# A minibinder on the strands and loops of a TonB family protein

The surface covered by this binder is made of exposed β-strands and proline-rich loops, offering backbone groups for hydrogen bonding and nonpolar side chains for packing. It belongs to a TonB family protein from Sandarakinorhabdus, and the binder is a 69-residue miniprotein.

Target sequence: MKRAALLLMTPALIAANLSAAPQSAPIPPQPKKVVLDADAYPEAARDAGVEGDIAFDLDIDAQGMVTGCKVTKGADQPSGLAADACTLAKINWRFLPARDEAGKKVPGTVHYALAFRISGRCPPPDGQTVCVFL

Starting binder: MYKIYVLQMVNGGEVRQAYNDYKRLGKKLYPTLEEARRIAEEILKDDPRYKGYEIVENGKIVFKKSLFQ

Every structure and outcome here is a computed view of the interface, with no laboratory measurement behind it. Each mutant is made from, and compared with, the best design so far, called the template. Residues belong to the binder unless marked as the target's.

## 1. Positions 11, 12 and 50

Mutating N to Q at position 11, G to V at 12 and Y to M at 50 is predicted to weaken binding greatly. In the template, loop residue N11 lies against target V110 and Y112 and hydrogen-bonds to the backbone of target H111 and G127. A longer amide or a bulkier neighbor may disturb this fit, but the mutant cannot be placed reliably.

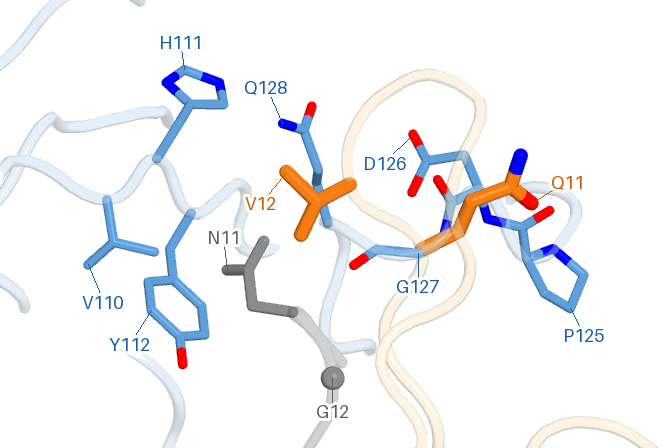
N to Q at 11 and G to V at 12, overlaid on the template pose near target H111, Y112 and G127, with old side chains gray, new ones orange and target residues blue. These views use one predicted model apiece and draw its polar contacts as dashes; the discussion ignores those that don't recur across predictions.

## 2. Positions 12 and 16

With G to S at position 12 and R to N at 16, predicted binding is much weaker. The backbone of R16, in the second strand, pairs with target V34 and L36. Asparagine favors strands less, and serine restricts a loop more than glycine. Either could matter, as no dependable complex emerges.

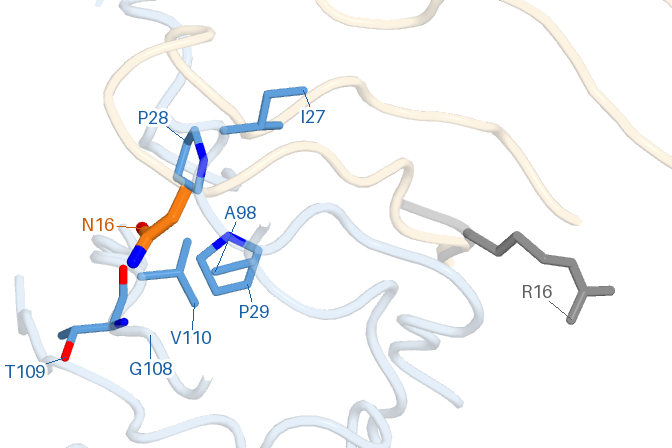
R to N at 16, overlaid on the template pose, with target P28, P29 and V110.

## 3. Positions 8, 11, 15 and 17

Q to A at position 8, N to D at 11, V to L at 15 and Q to A at 17 bring a steep predicted loss of binding. Template V15 rests on target V34 and V130, and Q17 on target L36. Reshaping these contacts while charging the loop may be too much, though the mutant's placement is too uncertain to tell.

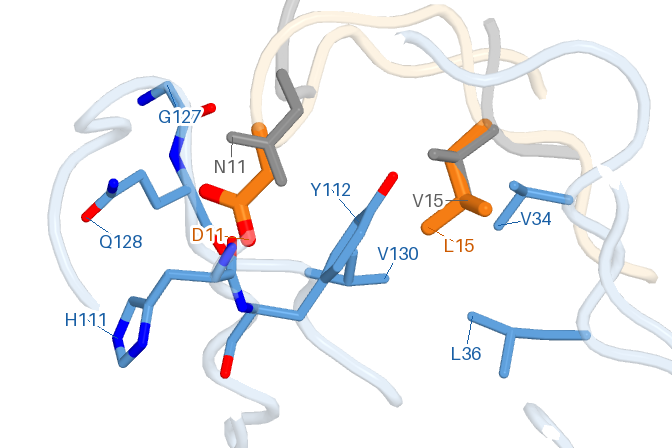
N to D at 11 and V to L at 15, overlaid on the template pose near target V34, Y112 and V130.

## 4. Positions 12 and 18

G to A at position 12 and A to P at 18 are predicted to weaken binding sharply. A18 pairs through its backbone with target L36. Proline lacks an amide hydrogen and distorts strands, a plausible reason why no trustworthy pose is found, although glycine 12 is also lost.

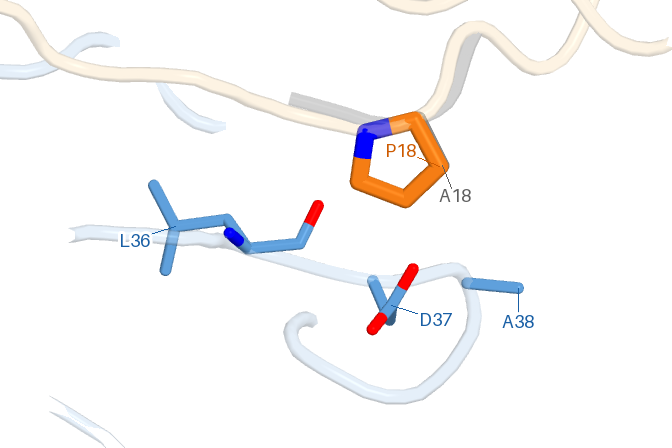
A to P at 18, overlaid on the template pose beside target L36, D37 and A38.

## 5. Positions 17, 18 and 49

Changing Q to V at position 17, A to L at 18 and R to Y at 49 is predicted to strengthen binding. V17 keeps the contact with target L36, while L18 preserves strand pairing and extends to target A38. In its loop, Y49 spreads across target C122, P123, P124, P125 and C131 and hydrogen-bonds to the backbone of target T129, where arginine bonded to target P123. Q8 also gains a bond to the target C131 backbone.

Aromatic rings stack well on prolines and valine favors strands, so several mutations may contribute. This mutant becomes the template.

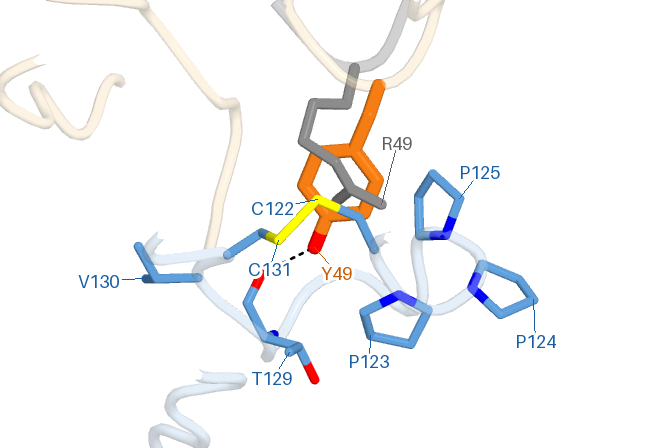
R to Y at 49, with target C122, P123, P124, P125, T129 and C131.

## 6. Positions 11 and 18

Predicted binding weakens with N to D at position 11 and L to R at 18. R18 forms a salt bridge with target D37. D11 finds hydrogen bonds to target Q30 and Y112 but gives up the target H111 backbone, perhaps because a carboxylate cannot donate a hydrogen bond. V10 also leaves target T129 and V130. The new polar contacts apparently fail to compensate.

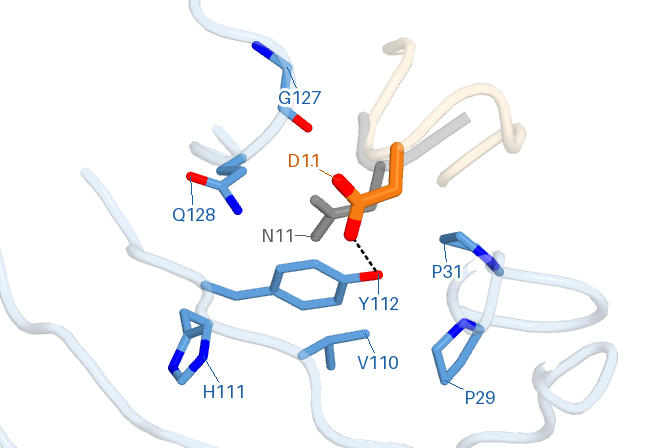
N to D at 11, with target V110, H111, Y112 and G127.

## 7. Positions 5, 13 and 16

Y to R at position 5, G to N at 13 and R to Y at 16 are predicted to weaken binding severely. In the template's first strand, Y5 lies over target V35 and hydrogen-bonds to target D37, while R16 also touches target V35. Arginine might seem a natural partner for aspartate, yet no reliable arrangement results and the cause remains open.

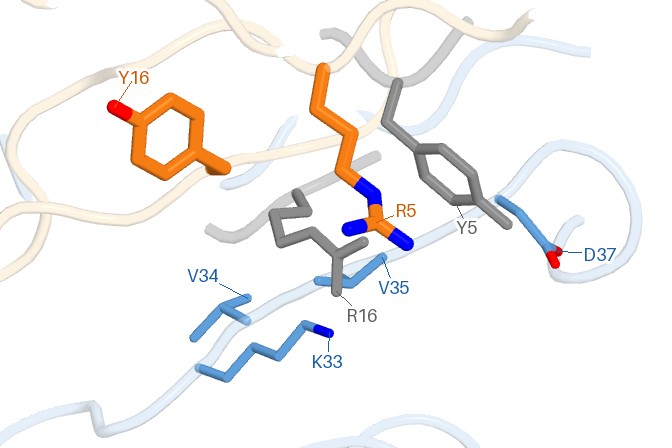
Y to R at 5 and R to Y at 16, with target V34, V35 and D37.

## 8. Positions 10 and 15

The mutant with V to I at position 10 and V to A at 15 is predicted to bind more weakly. I10 shifts from target Q128, T129 and V130 toward target P31 and V34, while the smaller A15 loses target P31. Next door, N11 loses target V110, H111 and Y112. The two valines may be sized to hold that loop in place.

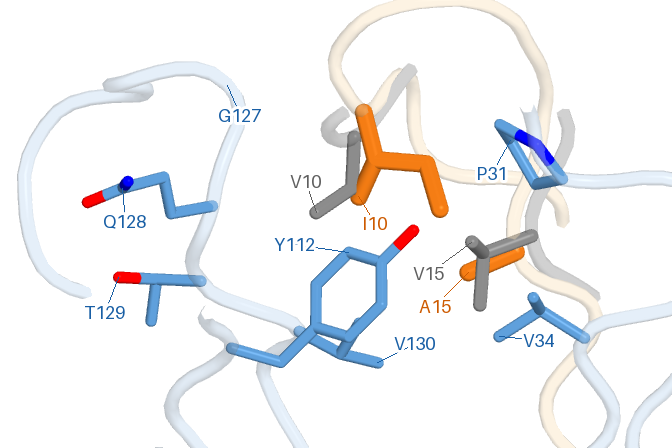
V to I at 10 and V to A at 15, with target P31, V34, Y112 and V130.

## 9. Positions 16, 20, 46 and 50

R to M at position 16, N to S at 20, D to S at 46 and Y to F at 50 together strengthen predicted binding. M16 keeps arginine's contacts, S20 only grazes target L134, and helix position 46 stays clear of the target. F50 settles against target C122 and F133, which tyrosine merely brushed, and V6, V17 and Y19 also close on target F133. This nonpolar cluster may explain the gain, though no mutation is isolated. The mutant is the new template.

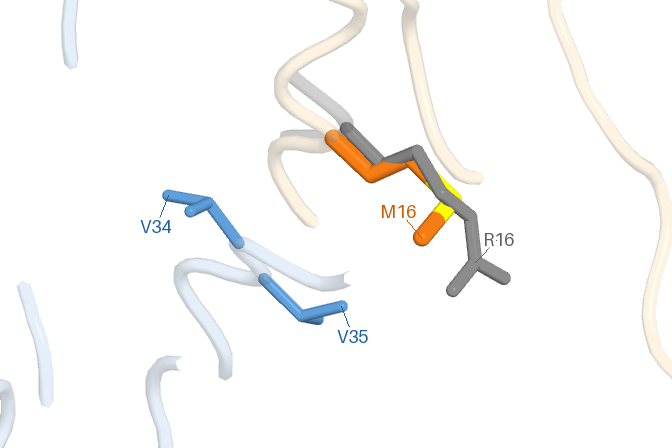
R to M at 16, with target V34 and V35.

## 10. Positions 6, 14, 16 and 28

V to S at position 6, E to N at 14, M to R at 16 and K to S at 28 leave predicted binding essentially unchanged. S6 and V17 lose target F133 and S28 loses target A38, while R16 maintains strand pairing. New contacts, from S20 to target L134 and P48 to target P125, may offset the losses. The template is retained.

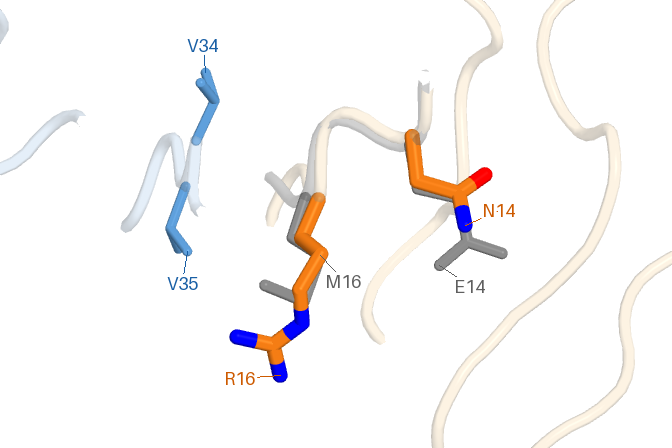
M to R at 16 and E to N at 14, with target V34 and V35.

## 11. Positions 6, 11, 14 and 20

Binding is predicted to fall steeply with V to L at position 6, N to P at 11, E to Q at 14 and S to V at 20. Proline cannot offer the hydrogen bonds that N11 directs at target H111 and G127. It is a likely suspect, but without a credible pose the other mutations cannot be cleared.

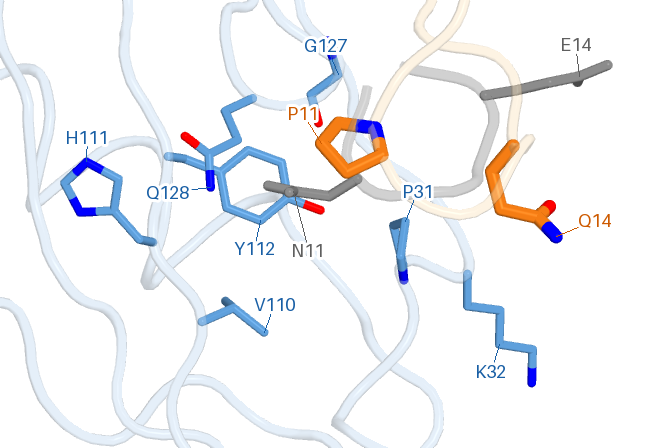
N to P at 11 and E to Q at 14, with target P31, H111, Y112 and G127.

## 12. Positions 8 and 49

Q to Y at position 8 and Y to F at 49 are predicted to weaken binding greatly. Y8 still bonds to the target C131 backbone and adds contact with target V130. F49, however, loses the bond to target T129 and touches only target P125. The tyrosine hydroxyl may anchor the ring, or the bulk at position 8 may displace it.

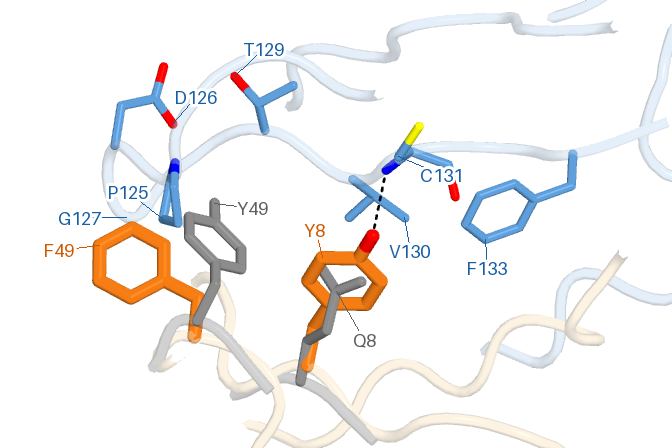
Y to F at 49 and Q to Y at 8, with the template overlaid on the new pose near target P125, T129 and C131.

## 13. Positions 14, 20, 49 and 50

A large predicted loss of binding follows E to A at position 14, S to D at 20, Y to R at 49 and F to Y at 50. The last two restore starting residues where the template's rings cover target C122, P125 and F133. Poorer packing there is plausible, but the starting design accommodated both, so they hardly explain why this complex is unresolved.

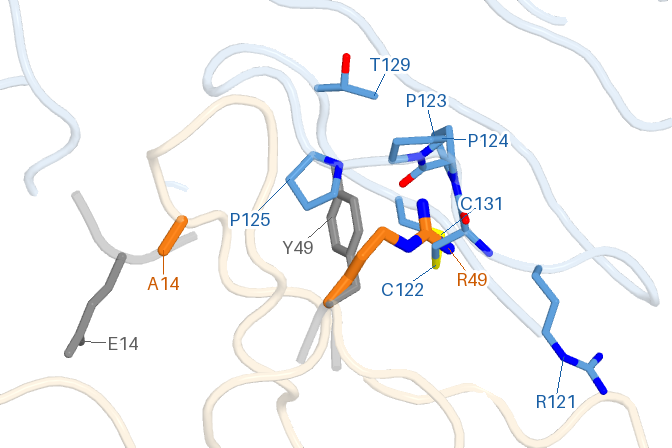
Y to R at 49 and E to A at 14, overlaid on the template pose near target C122, P125 and T129.

## 14. Positions 8, 16, 17 and 49

Q to E at position 8, M to R at 16, V to Q at 17 and Y to R at 49 weaken predicted binding. E8 loses the bond to the target C131 backbone, although Q17 now bonds there and to target F133. R16 pairs as before. R49 bonds to target P123 but leaves target C122, T129 and C131, suggesting that arginine covers this loop less well than tyrosine.

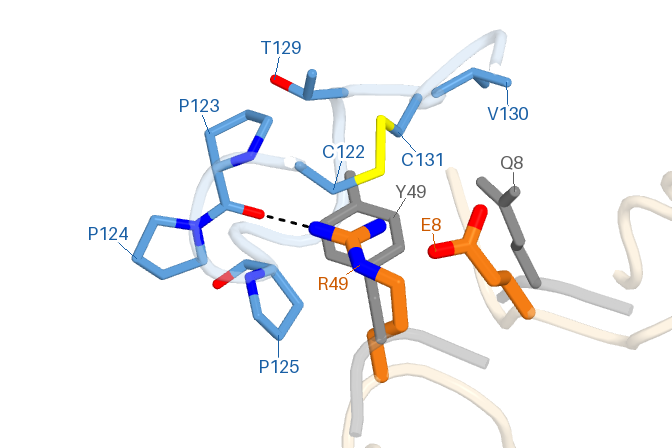
Y to R at 49 and Q to E at 8, with target P123, P125, T129 and C131.

## 15. Positions 18 and 22

Predicted binding holds about level with L to F at position 18 and Y to F at 22. F18 reproduces leucine's contacts with target L36, D37 and A38. In its loop, F22 stays on target I118 and L134 but loses the hydrogen bond and packing with target R46, which thus seem dispensable here. The template stands.

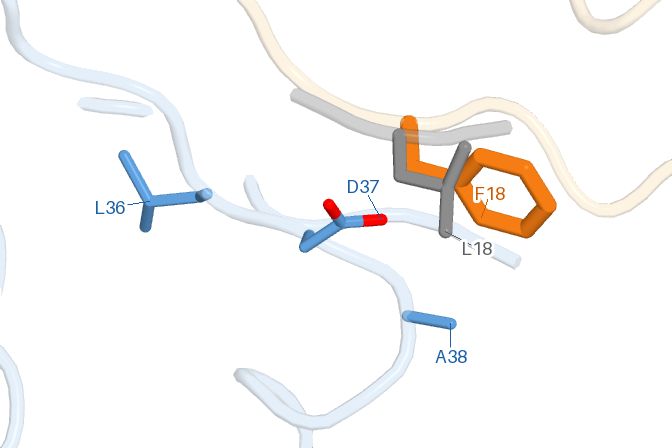
L to F at 18, with target L36, D37 and A38.

## 16. Positions 28 and 68

K to R at position 28 and F to L at 68 are predicted to strengthen binding. R28 touches target A38 just as lysine does, and neither residue at 68 makes a lasting target contact. The contacts do not explain the gain. Both mutations pass into the template.

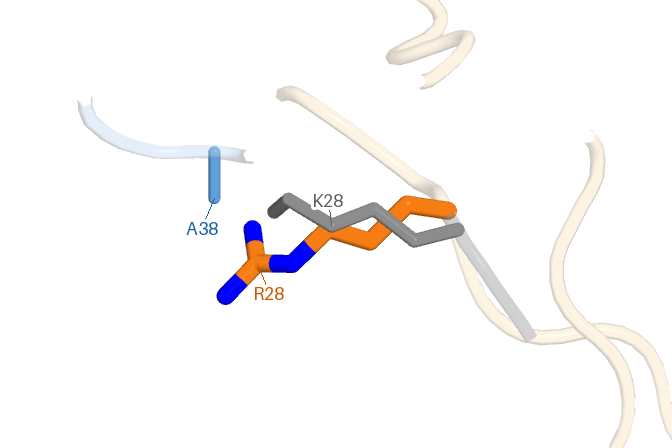
K to R at 28, with target A38.

## 17. Positions 8 and 19

With Q to R at position 8 and Y to F at 19, binding is expected to weaken drastically. Template Q8 bonds to the target C131 backbone, and Y19 leans on target F133. Phenylalanine preserves the ring, making the long, charged arginine the likelier problem, though the mutant has no well-defined placement.

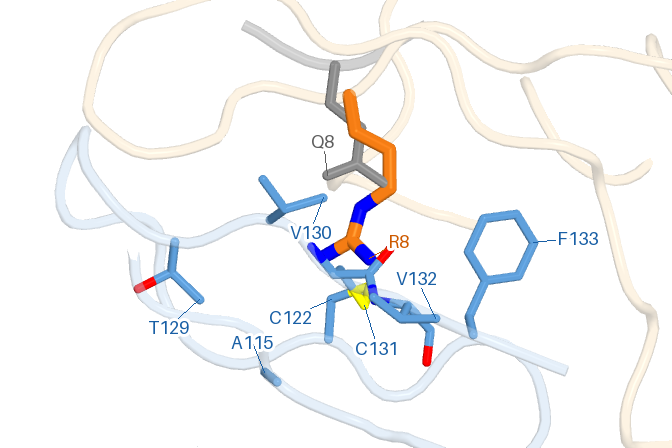
Q to R at 8, overlaid on the template pose near target V130, C131 and F133.

## 18. Positions 5 and 22

Y to F at position 5 and Y to L at 22 cause a large drop in predicted binding. F5 keeps its packing but cannot hydrogen-bond to target D37, which gains a salt bridge from K3. L22 keeps target I118 and L134 and loses target R46. Mutant 15 tolerates losing target R46, so the missing hydroxyl at 5 or the missing ring at 22 seems more relevant.

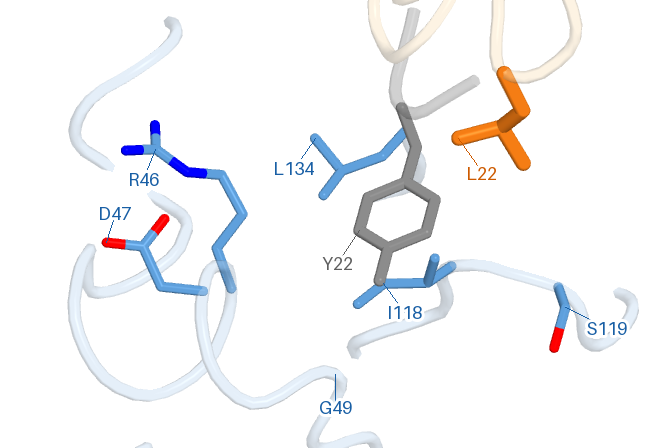
Y to L at 22, with target R46, I118 and L134.

## 19. Positions 8 and 11

Q to I at position 8 and N to I at 11 are predicted to weaken binding heavily. Both replace amides that bond to the target backbone, at C131 and H111 respectively, with hydrocarbon. Leaving those backbone groups without partners may be why no convincing complex forms.

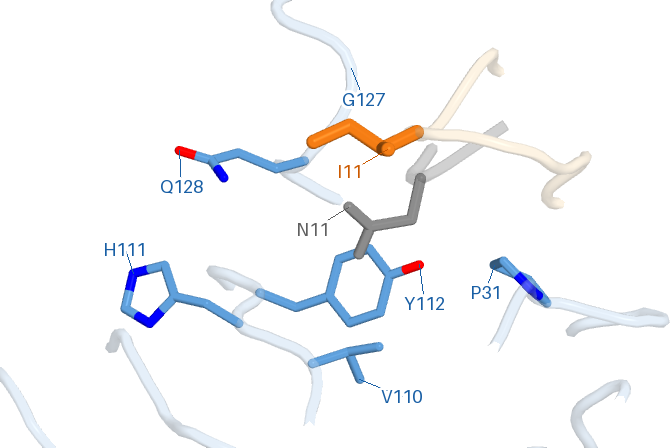
N to I at 11, overlaid on the template pose near target V110, H111 and Y112.

## What the target wants from a binder

The best design is mutant 16, which also carries the mutations of mutants 5 and 9. Its interface is confidently modelled, and it is predicted to bind far more strongly than the starting design.

Final binder: MYKIYVLQMVNGGEVMVLYSDYKRLGKRLYPTLEEARRIAEEILKSDPYFKGYEIVENGKIVFKKSLLQ

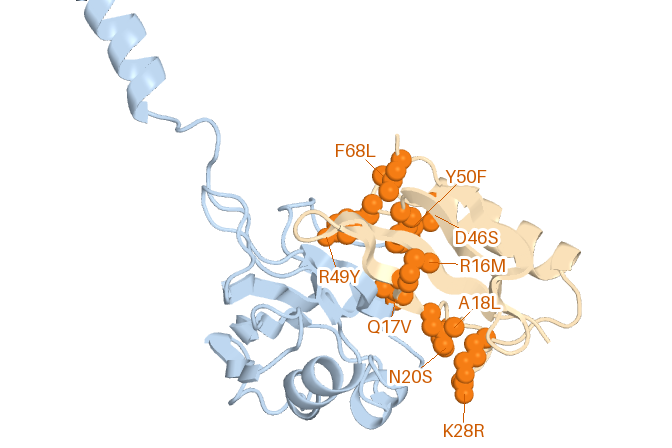
The final complex, with the target pale blue, the binder pale orange and side chains that differ from the start as orange spheres.

The predictions favor a strand at positions 16 to 18 paired with target V34 and L36, with methionine or arginine at 16, valine at 17 and leucine or phenylalanine at 18. They favor neutral amides at Q8 and N11 to meet the target backbone, supported by valines at 10 and 15 and glycine at 12. Aromatic rings cover the rest: Y49 on the target's proline-rich loop, F50 beside target F133, Y5 at target D37, and tyrosine or phenylalanine at 22 against target I118 and L134.

The predictions disfavor proline at 11 or 18, charged or purely nonpolar replacements for the two amides, larger residues at 12, and removal of the hydroxyl at 5 or 49. Because mutations always come in combination, these preferences are inferences rather than isolated effects.